# Editing a minibinder against a TauD/TfdA family dioxygenase

The target was a bacterial TauD/TfdA family dioxygenase.

Target sequence: MHSARVTFDPARKTSTENTAEIDAGELEMGLHRENGNLPFTPDLQWFYCLEPARVGSETTICDGQRVLQELTPAVRRLFEQRQIKYSRRIPWPNVQRFLSVELQLPAHEVNDSHLEVVNQRVRGQHYRRLDQFLVSSERVTDAITVSCFSGRRAFCNSLLGPSVNYEPPLITWADGTDIDFEVWDEIKDVTARYTYDLFWNKGDVVVIDNSRVMHGRRRLADTGRRIFGAQSYRKGAIA

Starting binder sequence: MKVKIDVGDKSEEYDLPDNSPDAFAAALALIYKKLKSLSEEELRALVIYFEGFDYPTDGFGVRVSEDDDGNVKIKIL

Here is the predicted structure of the unmutated complex.
Amino acid sequence: MHSARVTFDPARKTSTENTAEIDAGELEMGLHRENGNLPFTPDLQWFYCLEPARVGSETTICDGQRVLQELTPAVRRLFEQRQIKYSRRIPWPNVQRFLSVELQLPAHEVNDSHLEVVNQRVRGQHYRRLDQFLVSSERVTDAITVSCFSGRRAFCNSLLGPSVNYEPPLITWADGTDIDFEVWDEIKDVTARYTYDLFWNKGDVVVIDNSRVMHGRRRLADTGRRIFGAQSYRKGAIA
Amino acid sequence: MKVKIDVGDKSEEYDLPDNSPDAFAAALALIYKKLKSLSEEELRALVIYFEGFDYPTDGFGVRVSEDDDGNVKIKIL
């Protein structure tokens, strides 16, 4: 069973950890796979334009299949052979809200046993409660995906964003070693060459393959812009 | 392909004859028209389900909009 679930969030609210942050801050959001640094990664990303910006603030999309083809053989081979790790510390209430949505239970009922369930079920994910306030999160995953729709490989990850408007994760190779500056420069250059700006009219709908396409947003120049996102899975949502 | 659209307690279901690109486009047109008809409050209660969705195309996404004449336009990205 395939599903798309649209959740409308029209207002800028106090940041919740990792979800519905399309309105956080005015700086450009770098290209990212939706929830690409999180244990639950949707298959489809939906956008709906309630109010377009008059100028600027474009949603960006980037075909990760094309990026993978255009990386140098040396850099492509690095990402074929090595996994990446996203590391950060997350406020406990924010983890509770995220898991509340994903596990479909009240946020106040999310506890340490749910962290362990996620650790056991999701390969490469490790939550650890640090204290009453903080959770350590480490997410080891591939930078290269196989699209769940086409079956083709793509460079589709959250290496470049959306972190500019939030506290970014520490990003390393899986073994904790630094990714060389030259590799970062190549990723930025190649992705920039294959980024498309979406120009919105009121009522426009876009759906993208989140297992192939990275997205972002140019600098927010018009705060009257109201573009709403939703996520869905090819199969039924996590119960 | 089936499309189910729930807005709160109200539910609509559509059976499309196959899982072709034409059926997929028809499903998106239905969703587009539905989204445009809803108030902001109704959008918060909206859930859409696809069953039998398959997107084995050259495109990586789909855009639904209106052309200059007001007709629904579907573009493969």

Binding was never measured; all structures and outcomes described here were computed predictions.

1. The predicted binding call for E40H, in the binder's second helix, was a large loss. Glutamate had touched target P10 and formed a salt bridge with target R226, whereas histidine lay against target L50. Losing the charge pair probably contributed. The starting design remained the parent sequence, the best so far and the basis for the next edit.

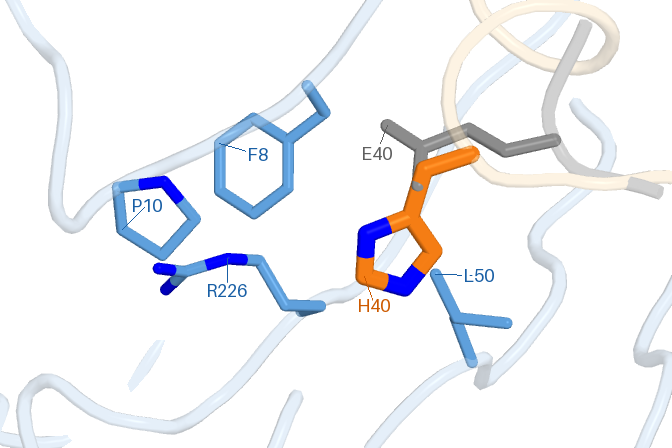
E40H with target F8, P10, L50 and R226, showing the old side chain in gray, the new in orange and target residues in blue. Throughout, dashed lines are the polar contacts of just the one model drawn; only those that persist from model to model count as bonds in the text.

2. The computed read on I48R, in binder strand 3, was a loss in affinity. Isoleucine had packed against target V6 and shared a backbone hydrogen bond with target A4. Arginine only grazed A4, and the binder shifted, losing contacts with target W46, Y48 and R226. A long, charged side chain apparently suited this nonpolar spot poorly.

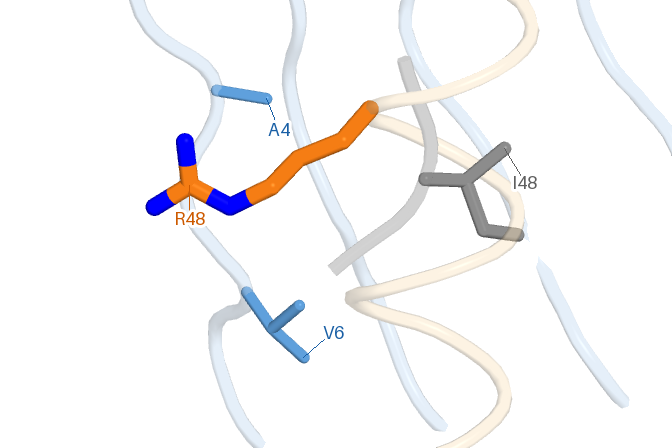
I48R with target A4 and V6.

3. Following E40R, the complex was predicted to be less stable. The binder gave up its contact with target P10, and its salt bridge to target R226 became a meeting of two positive charges, which presumably repelled each other.

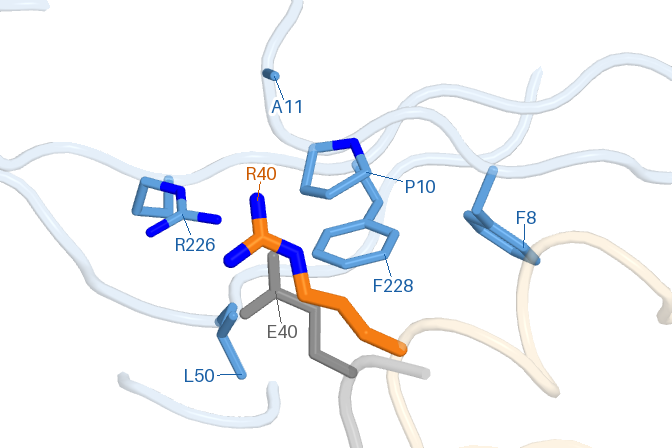
E40R with target F8, P10, A11, L50, R226 and F228.

4. Under L28E, in the binder's first helix, modelled affinity moved sharply downward. Leucine had rested against target W46, while glutamate merely brushed target V207. Replacing the hydrophobic cover of a tryptophan with a carboxylate, which prefers water, was the likely cost. New packing between binder F50 and target L44 did not compensate.

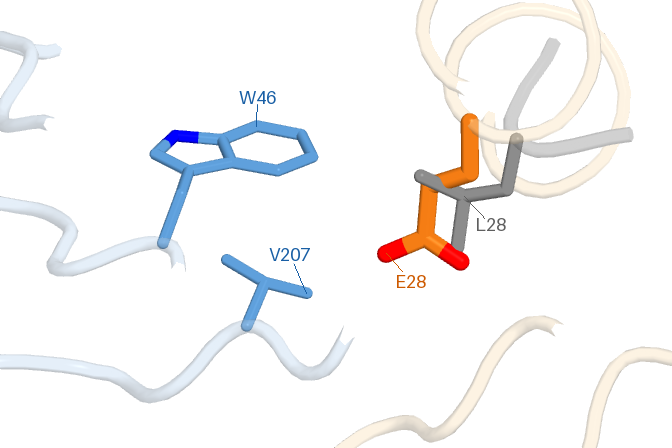
L28E with target W46 and V207.

5. L46I, in binder strand 3, was evaluated for its effect on binding, and the prediction was neutral. Both isomers made only glancing contact with target V6, so the chemistry of the interface hardly changed. The parent sequence was retained.

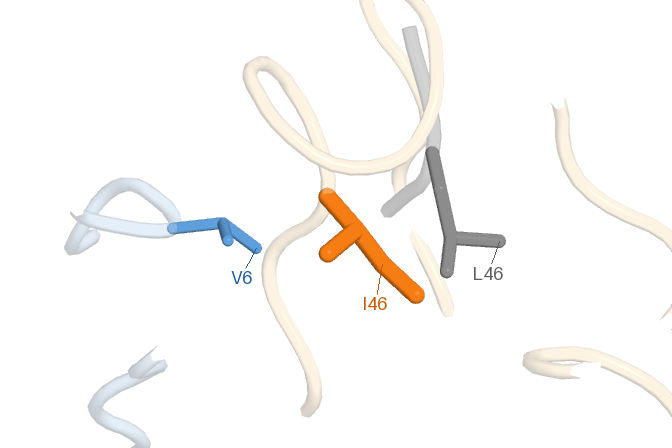
L46I with target V6.

6. In silico, the V64N variant's affinity declined steeply relative to the parent sequence. This residue in binder strand 4 kept its backbone hydrogen bond with target V205, and binder Y32 gained contact with target G203, so the contacts did not explain the decline. Asparagine favors strands less than valine does and may have unsettled this one.

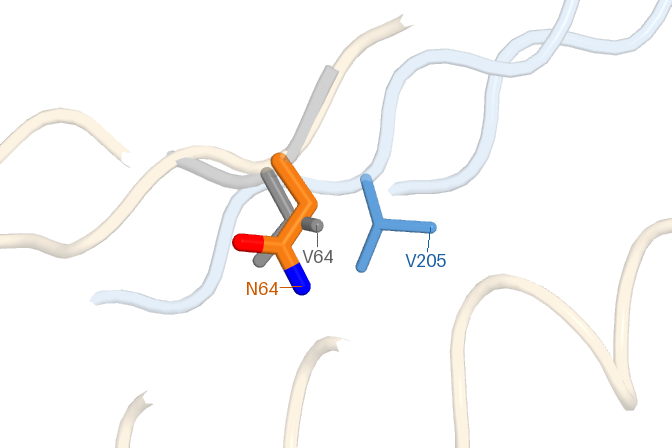
V64N with target V205.

7. The predicted binding call for L35D, in the binder's first helix, was a loss. Leucine had leaned on target Y48, but aspartate found no lasting partner. The binder moved, bringing its L38 against Y48 while its L28 and I31 left target W46 and the salt bridge to target R226 broke. This helix face seemed to need nonpolar side chains opposite the target's aromatic rings.

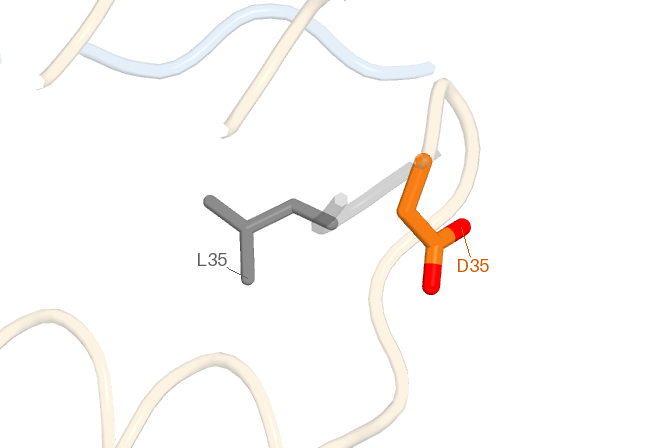
L35D, with the old binder superimposed on the new pose.

8. The computed read on E40M was a loss in affinity. Methionine preserved the binder's contact with target P10 and added one with target F228, but could not form a salt bridge with target R226. Extra hydrophobic contact was apparently no substitute for the negative charge.

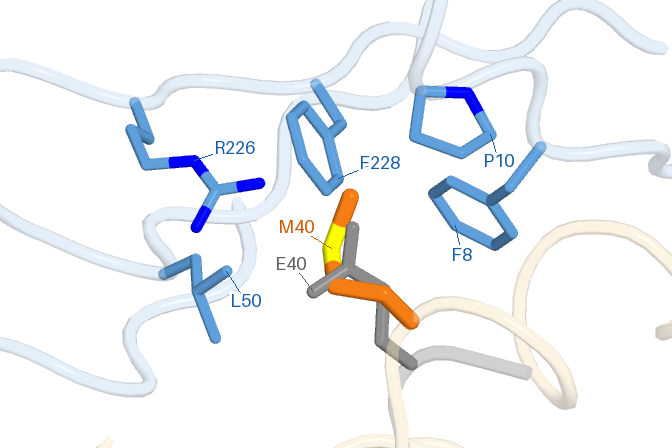
E40M with target F8, P10, L50, R226 and F228.

9. Following V62Y, in binder strand 4, the complex was predicted to be more stable. Valine had contributed a backbone hydrogen bond with target V207. Tyrosine kept that bond and also packed against V207, suggesting that its larger ring reinforced the strand pairing by covering nonpolar surface. The V62Y variant became the parent sequence.

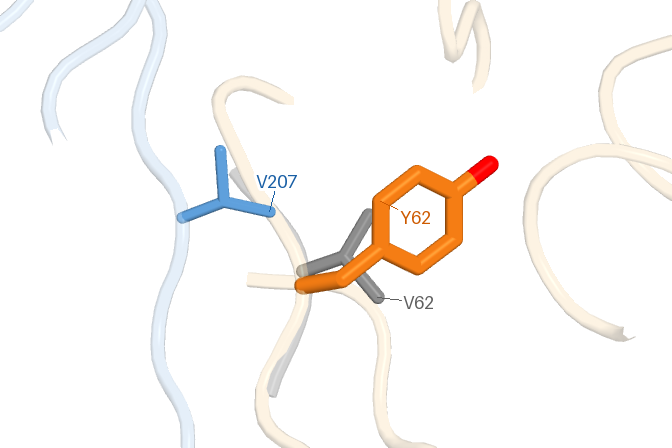
V62Y with target V207.

10. Under E40H, now made in the new parent sequence, modelled affinity moved downward. Histidine again traded the salt bridge with target R226 for contact with target L50. Binder Y32 and I48 gained packing against target V205 and V6, respectively, and binder R44 no longer sat near the like charge of R226, but these changes seemingly could not offset the missing bridge.

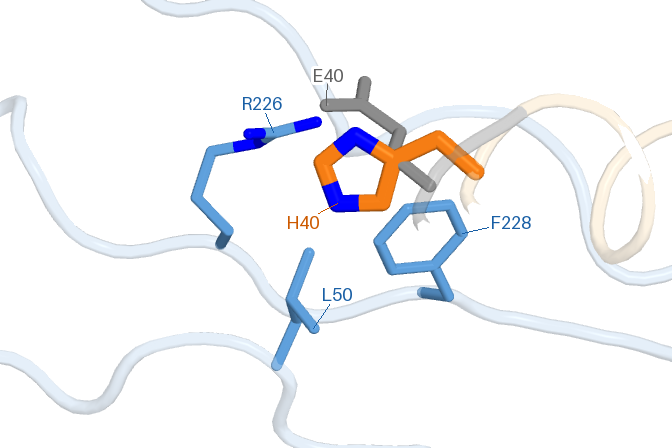
E40H with target L50, R226 and F228.

11. L77Y, at the binder's C terminus in strand 5, was evaluated, and the predicted effect on binding was unfavorable. Leucine had skimmed target I61, Y196, V206 and I208. Tyrosine sat more firmly against target I61 and L198, and binder I48 gained contact with target V6. The added packing left the loss unexplained.

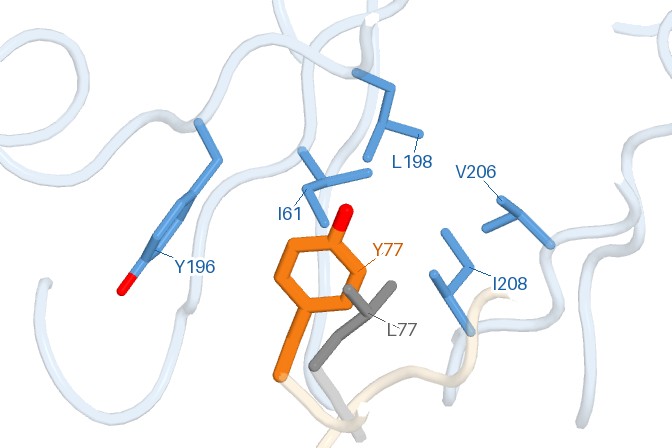
L77Y with target I61, Y196, L198, V206 and I208.

12. In silico, the R63Q variant's affinity was about on par with that of the parent sequence. In binder strand 4, glutamine kept arginine's hydrogen bond to the backbone of target F199 and its packing against target V206, but lost the salt bridge to target D204. Either that bridge mattered little, or a new backbone hydrogen bond between binder G52 and target H2 may have balanced its loss. The edit was not kept.

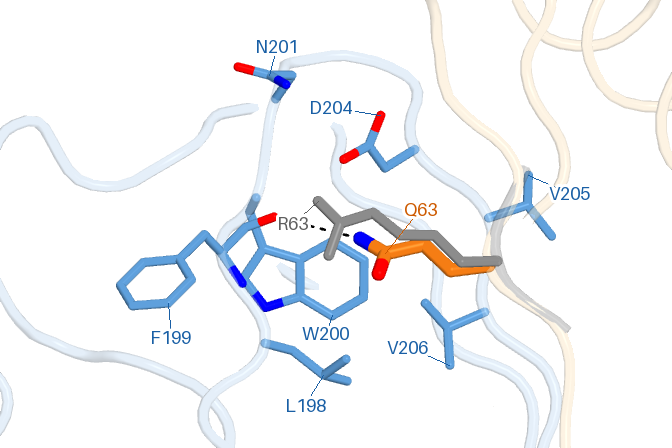
R63Q with target L198, F199, W200, N201, D204, V205 and V206.

13. The predicted binding call for Y49L, in binder strand 3, was a large loss. Tyrosine had lain against target R5, whereas leucine made no consistent contact. The binder repositioned, gaining contacts with target W46, G203 and V205 but losing the salt bridge to target R226 and the packing of its own L46 against target F8. A flat ring suits an arginine neighbor and may have helped hold the binder in place.

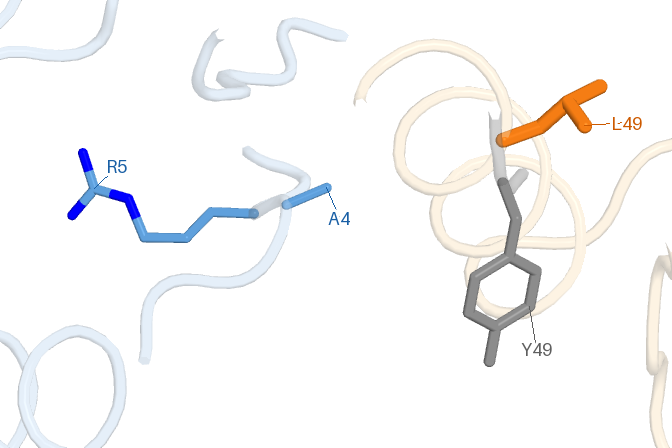
Y49L with target A4 and R5.

14. The computed read on G61R, in binder strand 4, was a severe loss in affinity. Like glycine, arginine only grazed target V207 and I208, adding a light touch on target I61. The neighboring binder F60, however, left target I61, D63 and R212 for target L44, F149 and I208. The added bulk probably displaced that ring from its preferred site.

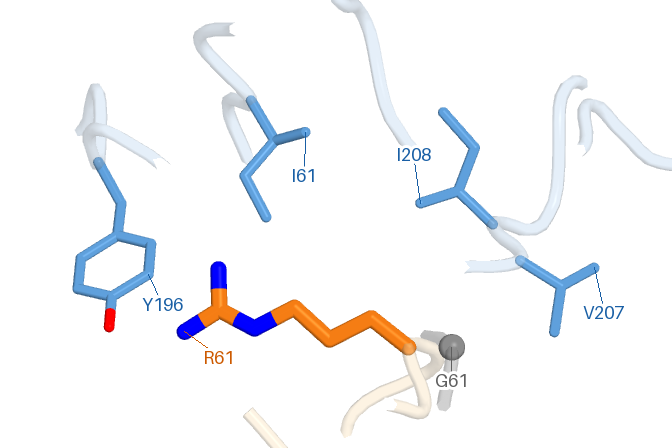
G61R with target I61, Y196, V207 and I208.

15. Following S65T, also in binder strand 4, the complex was predicted to be more stable. Serine and threonine alike scarcely reached target D204, so the benefit appeared indirect. The binder shifted, placing its F24 against target F149 and its Y32 and L35 against target V205, while its V47 left target R5. Threonine's branched side chain favors strands and may have encouraged this arrangement. V62Y+S65T became the parent sequence.

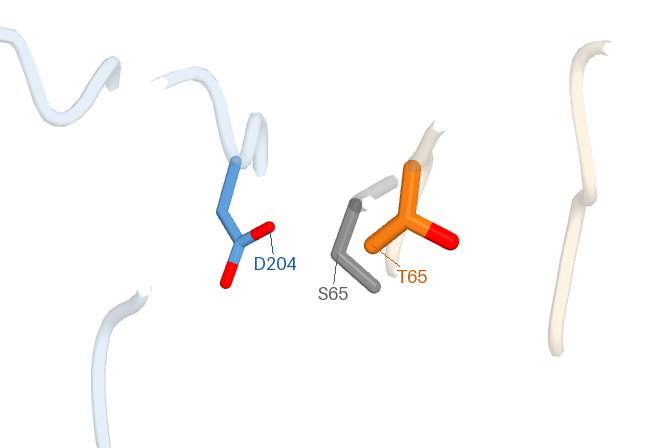
S65T with target D204.

16. Under V47N, in binder strand 3, modelled affinity moved downward. Valine had only brushed target V6. Asparagine hydrogen-bonded to target R5 and T7, and binder F50 gained a backbone bond with target A4. The binder also moved, however, separating its F24, L35 and K36 from target F149, V205 and Y48, respectively. The lost packing plausibly outweighed the new hydrogen bonds, which must compete with water.

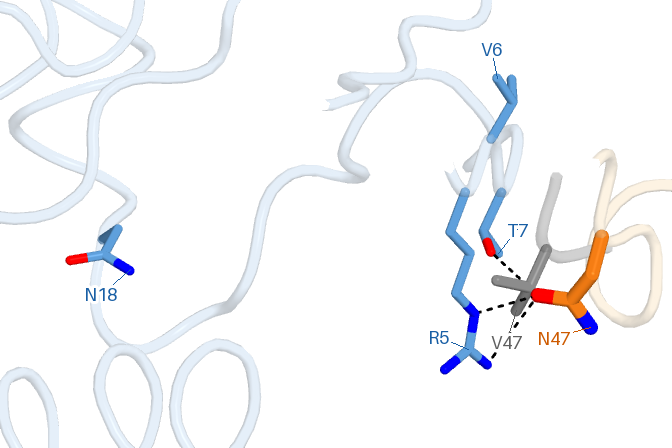
V47N with target R5, V6, T7 and N18.

17. F53M, in a binder loop, was evaluated, and the predicted effect on binding was unfavorable. Phenylalanine had nestled among target L44, C148, F149 and R234, with a backbone hydrogen bond to R234. Methionine kept only the packing against L44 and R234, while binder F24 lost target F149 and binder F50 lost target L44. A flexible chain apparently filled this site less well than a broad, rigid ring.

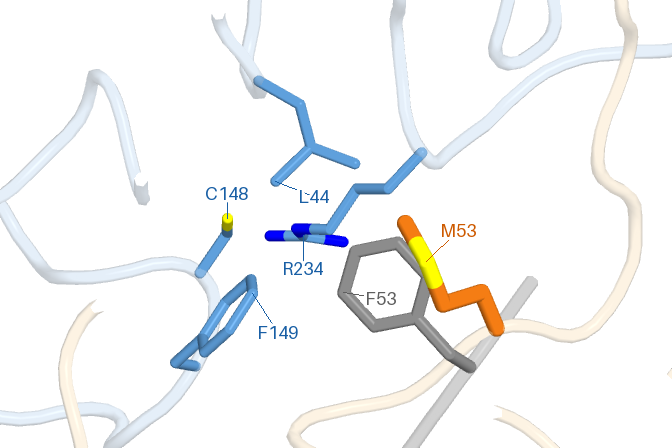
F53M with target L44, C148, F149 and R234.

The best design was V62Y+S65T, which had a confidently modelled interface and was predicted to bind better than the starting design.

Final binder sequence: MKVKIDVGDKSEEYDLPDNSPDAFAAALALIYKKLKSLSEEELRALVIYFEGFDYPTDGFGYRVTEDDDGNVKIKIL

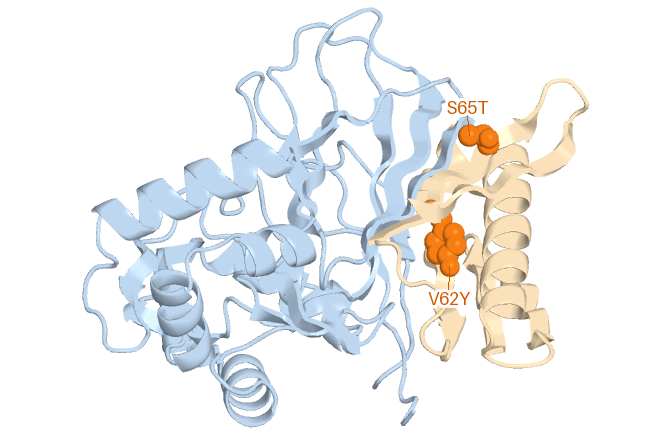
The final complex, with the target in pale blue, the binder in pale orange and the side chains changed by V62Y+S65T as orange spheres.

The predictions favored a binder whose strand 4 paired with target V205, V207 and D209 through the backbone. On that binder strand they preferred tyrosine at 62, threonine at 65, valine over asparagine at 64, and glycine over arginine at 61, beside the well-packed F60. Binder position 63 accepted either arginine or glutamine.

Elsewhere on the binder, they favored hydrophobic side chains at 28, 35 and 48, facing target W46, Y48 and V6, and aromatic rings at 49 and 53, facing target R5 and the patch around target F149. Glutamate at binder position 40, opposite target R226, outperformed histidine, arginine and methionine. The predictions argued against putting charges into nonpolar contacts, and against assuming that more contacts would help: neither tyrosine's packing at binder position 77 nor asparagine's hydrogen bonds at 47 improved the design.